# An antibody Fv against a sulfur carrier protein

The starting design is an antibody Fv modelled on its target, the sulfur carrier subunit of molybdopterin synthase from Actinomycetota.

Target: MPRVHLMADHRRFTDGVATLEVEGATVGAVIDELERRYPGLGELLTHGASAGIDGVIHADPQYLAVGPDTDIWFVAPLSGG

Starting design: VH: QVQLVQSGAEVKKPGSSVKVSCKASGGIFRFDGISWVRQAPGQGLEWMGGIIIMFGKTNYAQKFQGRVTITADESTSTAYMELSSLRSEDTAVYYCARRDLFDDEDDHWVWGQGTTVTVSS VL: QSVLTQPPSVSEAPRQRVTISCSGSSSNIGLGYVNWYQQLPGKAPKLLIYYDDERASGVSDRFSGSKSGTSASLAISGLQSEDEADYYCAAYDYSLKAVVFGGGTQLTVL

The two are predicted to dock like this:
Amino acid sequence: MPRVHLMADHRRFTDGVATLEVEGATVGAVIDELERRYPGLGELLTHGASAGIDGVIHADPQYLAVGPDTDIWFVAPLSGG
Amino acid sequence: QVQLVQSGAEVKKPGSSVKVSCKASGGIFRFDGISWVRQAPGQGLEWMGGIIIMFGKTNYAQKFQGRVTITADESTSTAYMELSSLRSEDTAVYYCARRDLFDDEDDHWVWGQGTTVTVSS
Amino acid sequence: QSVLTQPPSVSEAPRQRVTISCSGSSSNIGLGYVNWYQQLPGKAPKLLIYYDDERASGVSDRFSGSKSGTSASLAISGLQSEDEADYYCAAYDYSLKAVVFGGGTQLTVL
């Protein structure tokens, strides 16, 4: 399963869990599974959604394919400051 | 304990550039988001842009697009903001601020002491 | 003009309560979190409130934040002379793809 790395803003939904293994063949599918597990998180991830994969930021990442060894870093805007 | 120390005050002529540094100590610099905010005399706070260090991802306010460049050097834990084509309206105090984006959710925005830039002929 | 609208000034007597409003839109406050900053005269801004209503470490419980729709509010109870400062709200605007600040509110304790 892909590994998901959440920023501090996202961890408010996961009770502080920073790294998760999540089923999905695309970033969009991973987000849908996260919304199912943690209501509200997927909605947050889709607004201004960026994903870091292999050190590269992808804007609008929903259709990007991911594999079982992929690390996905969800990137929030620098909100509030 | 995270601290930010900015470079000293600068006096510049119109048309020149200024590069302000922001050195972080404490924390893990790679996990930081760094923002740059300015405040003209007697005015409010104005966001200029920021960088997510881990990915080198920059974002700039439209007003400054084309004139501002934000960079970071992980080896020295230092962020930089360079503003070009200076005008008298760019006279302000320039602040950097940082936050841990990845490791410590309680490690929120901490501001540097500010750098006064005066643009005059 | 600021994207987020704050009253330019507010005043209230010691020990009373004041609120400072921050009016935004569906592209900023309506979608994301609001921060509040205190700026004492001659000082850098200091974070008071993040995630709409969470107090930063070391901030008195006399300060509270709230949000409804596209507007946010900072409340300060038990006003003290050291609360005299400028107060700024901030949020990310998803349309502008930028952080936006309110114009600031100067609080006077009379």

Numbering runs sequentially along each chain, not by an antibody scheme. Binder residues are marked heavy or light, and unmarked residues are the target's.

The target's tail, P77 to G81, lies between the heavy and light chains. Heavy M54, F55 and F102 cover a hydrophobic patch around W73, while heavy R99 and light E54 form salt bridges with D9 and R12, respectively. All structures and binding outcomes here are computed, not measured.

## The helix and the tail

Q: What does light Y33A, in CDR-L1, do?

A: Predicted binding is reduced. The tyrosine grazes D9, R12, F13 and L44, whereas alanine makes no lasting contact, so even loose cover here may be useful.

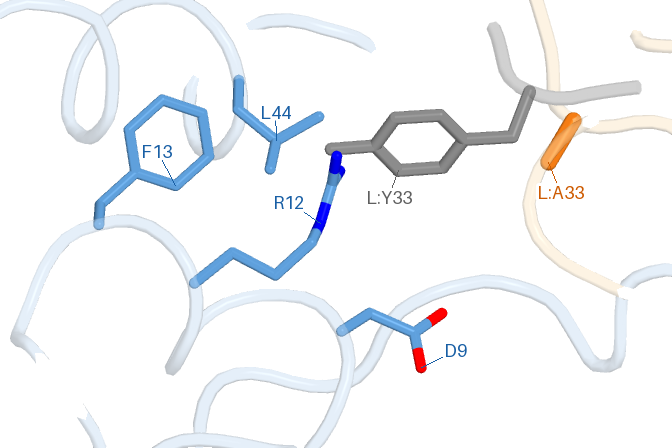
Light Y33A, old side chain gray and new orange, with target D9, R12, F13 and L44 in blue. Only one of the repeated predictions is pictured each time, with dashes for its possible hydrogen bonds; the description keeps to bonds found in a majority of the models.

Q: How do heavy R99E and F102Y, both in CDR-H3, fare together?

A: They are predicted to improve binding, and this mutant becomes the working design. Heavy 99 trades its salt bridge with D9 for hydrogen bonds to the S79 side chain and the backbone of S79, G80 and G81. A carboxylate suits such exposed backbone NH groups. Heavy Y102 stays against M7 and W73, adding packing with R11 and a backbone hydrogen bond to A8. This mutant alone cannot divide the credit.

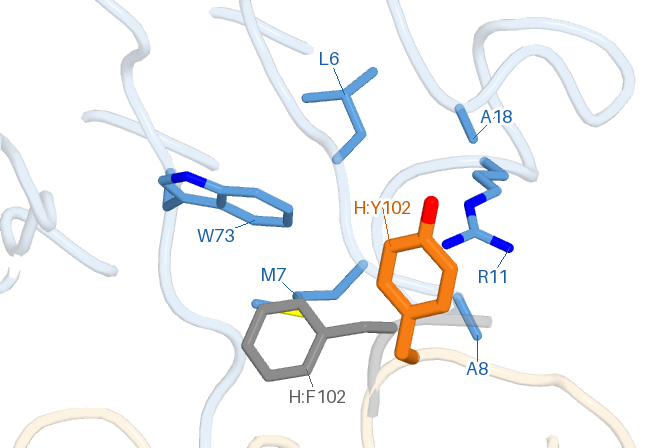
Heavy F102Y with target M7, A8, R11 and W73.

Q: What follows from heavy E99Y with Y102L?

A: Predicted binding is greatly reduced. Heavy Y99 still lies along the tail but hydrogen-bonds only to the S79 backbone. Heavy L102 loses the ring's packing against M7, R11 and W73. Either loss could matter.

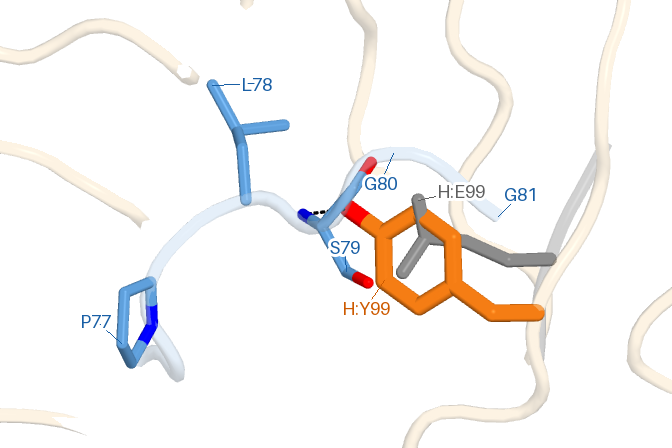
Heavy E99Y with target P77 to G81.

## The surface around R11 and R12

Q: What is the effect of heavy D104Y, further along CDR-H3?

A: It is predicted to impair binding. Tyrosine rests against A8, which aspartate only brushes, but heavy F31 leaves W73 and light Y94 leaves L44. Those losses may outweigh the local gain.

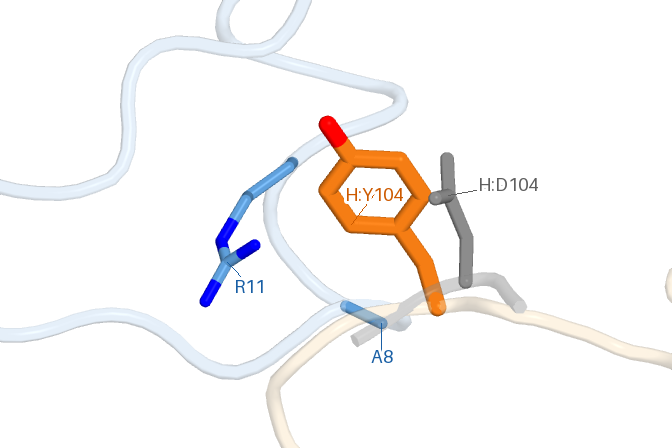
Heavy D104Y with target A8 and R11.

Q: What happens with light Y33R?

A: Predicted binding is improved, and the mutation is kept. In the working design, the tyrosine touches and hydrogen-bonds to D9 and R12. Arginine instead forms a salt bridge with D9, which apparently outweighs sitting beside the like charge of R12.

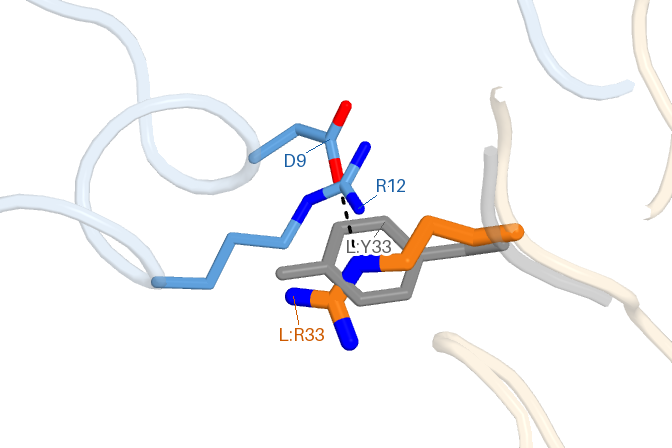
Light Y33R with target D9 and R12.

Q: What if heavy D104Y is combined with heavy Y102F?

A: The pair is predicted to improve binding, and both join the working design. Heavy F102 keeps M7 and W73 and exchanges packing with R11 for the hydrophobic L6 and V75. Heavy 104 shifts from A8 to R11 and A18. Since heavy D104Y alone fares worse, its effect may depend on its surroundings, which now also include light R33.

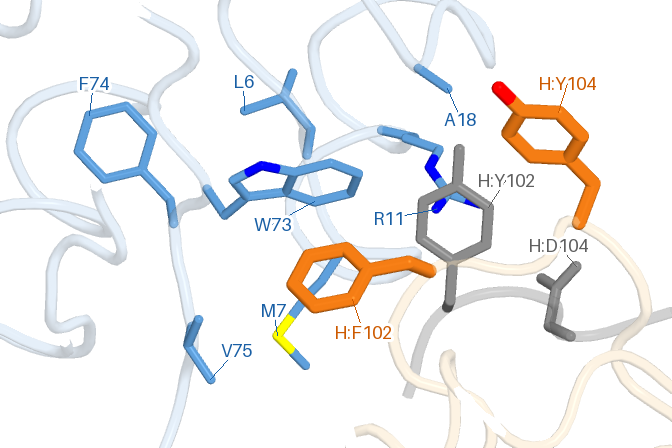
Heavy Y102F and D104Y with target L6, M7, R11, A18, W73 and V75.

## The pocket around the tail

Q: What do heavy I34T in CDR-H1 and light V99T in CDR-L3 do?

A: Predicted binding is essentially unchanged, and neither is kept. Heavy 34 only skims L78 either way. Light T99 gains a hydrogen bond to the L78 backbone but gives up contact with G80, plausibly an even trade.

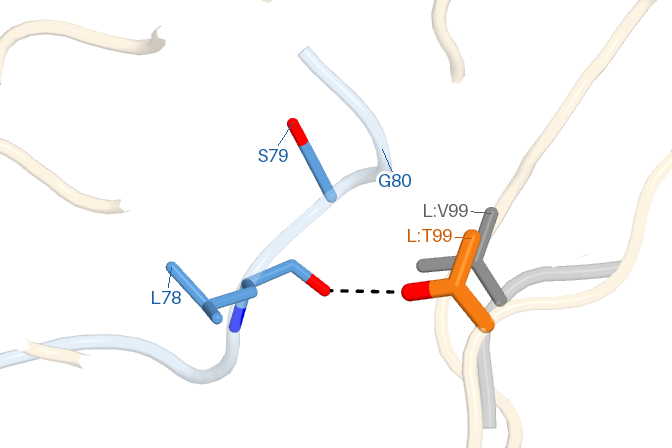
Light V99T with target L78, S79 and G80.

Q: How about heavy L101Q in CDR-H3 with light Y92F in CDR-L3?

A: Predicted binding is reduced. Heavy 101 still meets M7, and light 92 still meets P77. Elsewhere, heavy F31 loses W73 while the tail gains some packing, so the contacts offer no clear explanation.

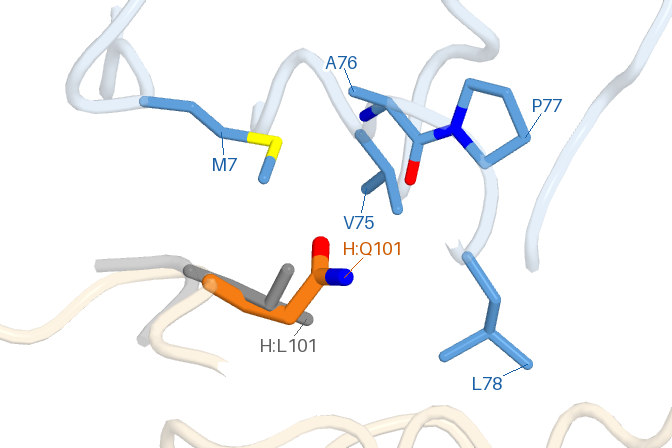
Heavy L101Q with target M7 and V75 to L78.

Q: What does heavy E99I do on its own?

A: It is predicted to impair binding severely. Isoleucine still touches L78, but its side chain cannot replace the glutamate's hydrogen bonds to S79, G80 and G81. Hydrophobic bulk seems insufficient here.

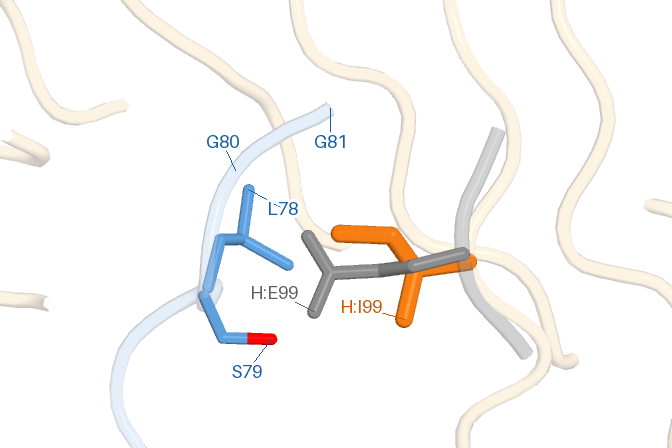
Heavy E99I with target L78 to G81.

Q: And heavy E99K?

A: Predicted binding is again greatly reduced. Like the starting arginine, lysine pairs with D9 instead of holding the tail. Together, the variants suggest that this position is best spent on hydrogen bonds along the tail.

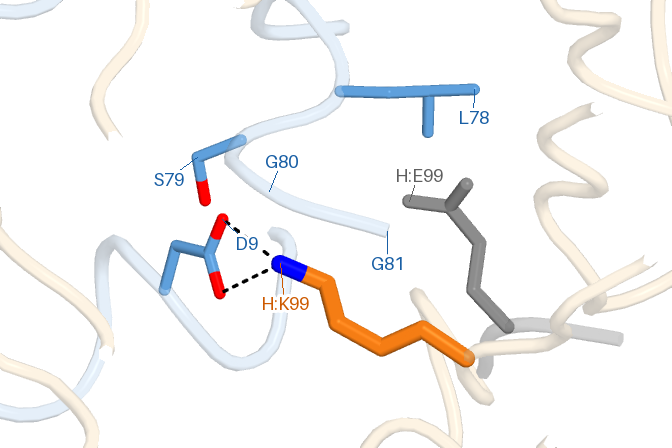
Heavy E99K with target D9 and L78 to G81.

## The rim and the pocket walls

Q: What comes of heavy Y104T with light A90S, in CDR-L3?

A: Predicted binding is about the same, so the working design stands. Threonine keeps only a faint touch on R11 and A18, while serine adds a hydrogen bond to the S79 backbone. The effects may cancel, or both may be small.

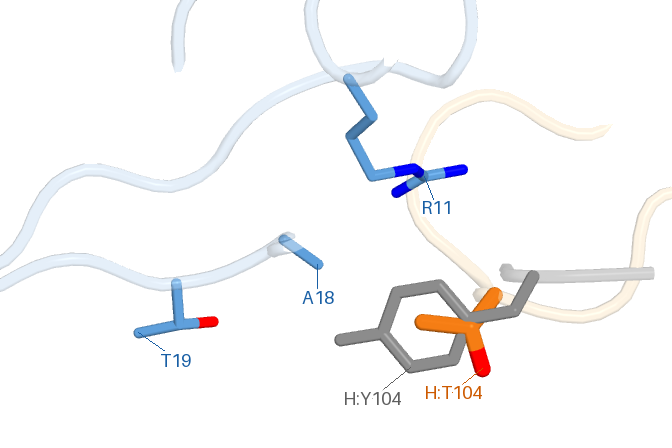
Heavy Y104T with target R11, A18 and T19.

Q: How does heavy I34Y fare alongside heavy G50R, in CDR-H2?

A: This mutant is predicted to impair binding strongly. Arginine presses against L78, which glycine scarcely reaches, and tyrosine finds no stable partner. Heavy I52 loses L78 and heavy S35 loses G80, suggesting that the added bulk unsettles the tail.

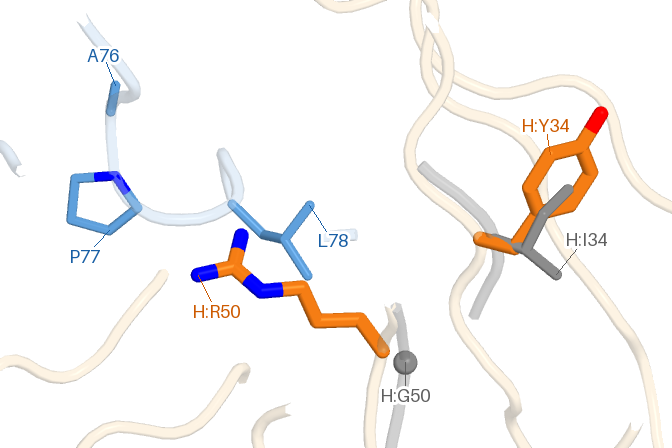
Heavy G50R and I34Y with target A76, P77 and L78.

## The light chain beside D9 and R12

Q: What do heavy S35G in CDR-H1 and light Y51F in CDR-L2 do?

A: Predicted binding is sharply reduced. Glycine loses the serine's contact with G80. Light F51 rests against R12 but lacks the tyrosine's contacts with A8 and D9 and its hydrogen bond to R12. Neither mutation can be singled out.

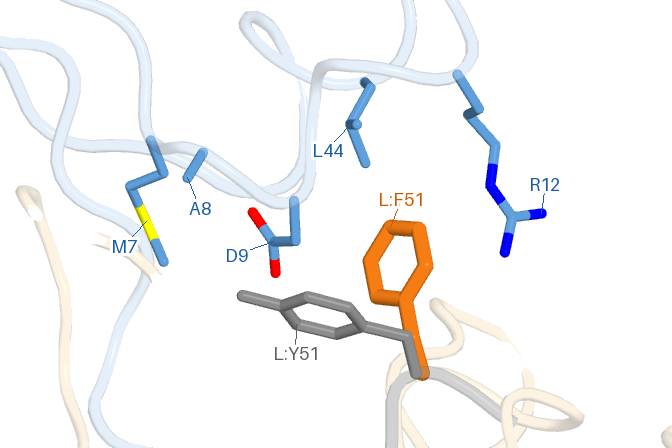
Light Y51F with target A8, D9 and R12.

Q: What about heavy Y104D with light Y51H?

A: A large drop in predicted binding follows. Aspartate forms a salt bridge with R11 in place of the ring's packing against R11 and A18. Histidine keeps D9 but loses A8 and R12. Both mutants that replace light Y51 fare poorly, hinting that it matters, though each carries a second mutation.

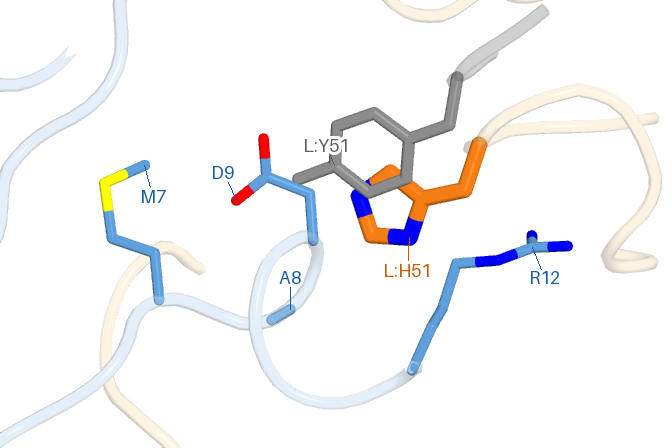
Light Y51H with target A8, D9 and R12.

Q: What happens when light D53Y, in CDR-L2, accompanies light Y92R?

A: They are predicted to impair binding greatly. Light 53 loses its salt bridge with R12. Light 92, previously against P77 alone, now also reaches L78 and S79 and pairs with D9, but heavy S35 and E99 lose their hold on G80. The new contacts may come at the cost of more useful ones.

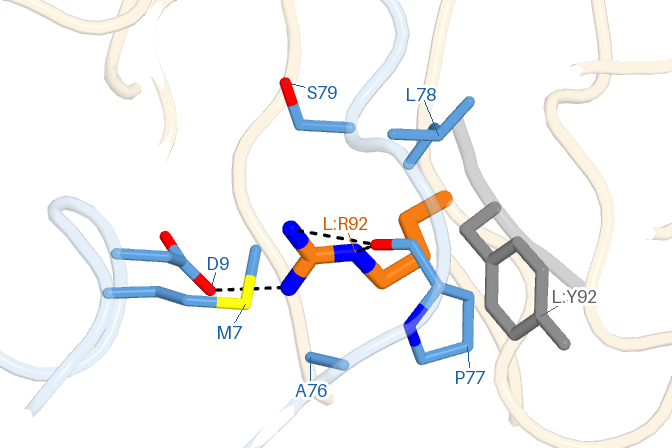
Light Y92R, with the old binder overlaid on the new pose, beside target D9 and P77 to S79.

## The whole interface

The best design carries heavy R99E, heavy D104Y and light Y33R, with heavy 102 back at phenylalanine. Its predicted binding is greatly improved over the start, and its interface is modelled with confidence.

Final design: VH: QVQLVQSGAEVKKPGSSVKVSCKASGGIFRFDGISWVRQAPGQGLEWMGGIIIMFGKTNYAQKFQGRVTITADESTSTAYMELSSLRSEDTAVYYCAREDLFDYEDDHWVWGQGTTVTVSS VL: QSVLTQPPSVSEAPRQRVTISCSGSSSNIGLGRVNWYQQLPGKAPKLLIYYDDERASGVSDRFSGSKSGTSASLAISGLQSEDEADYYCAAYDYSLKAVVFGGGTQLTVL

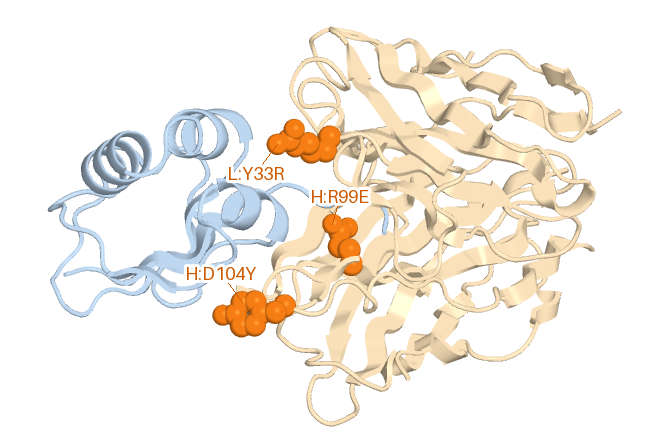
The final complex, target pale blue and binder pale orange, with side chains that differ from the start as orange spheres.

Above all, the predictions favor a pocket that hydrogen-bonds to the target's tail through glutamate at heavy 99, with small residues retained at heavy 35 and 50. On the helix, they favor complementary charges, light R33 for D9 and light D53 and E54 for R12, alongside tyrosine at light 51. Heavy F55 and F102 give aromatic cover to the patch around W73 and V75, while tyrosine at heavy 104 suits R11 and A18 only in some contexts.

The evidence is firmest at heavy 99 and light 33, where single mutations isolate the effects. The predictions argue against hydrophobic or positive residues at heavy 99 and against trimming light 33 to alanine. Less directly, they disfavor crowding the tail or replacing light Y51, even when the mutant gains contacts elsewhere.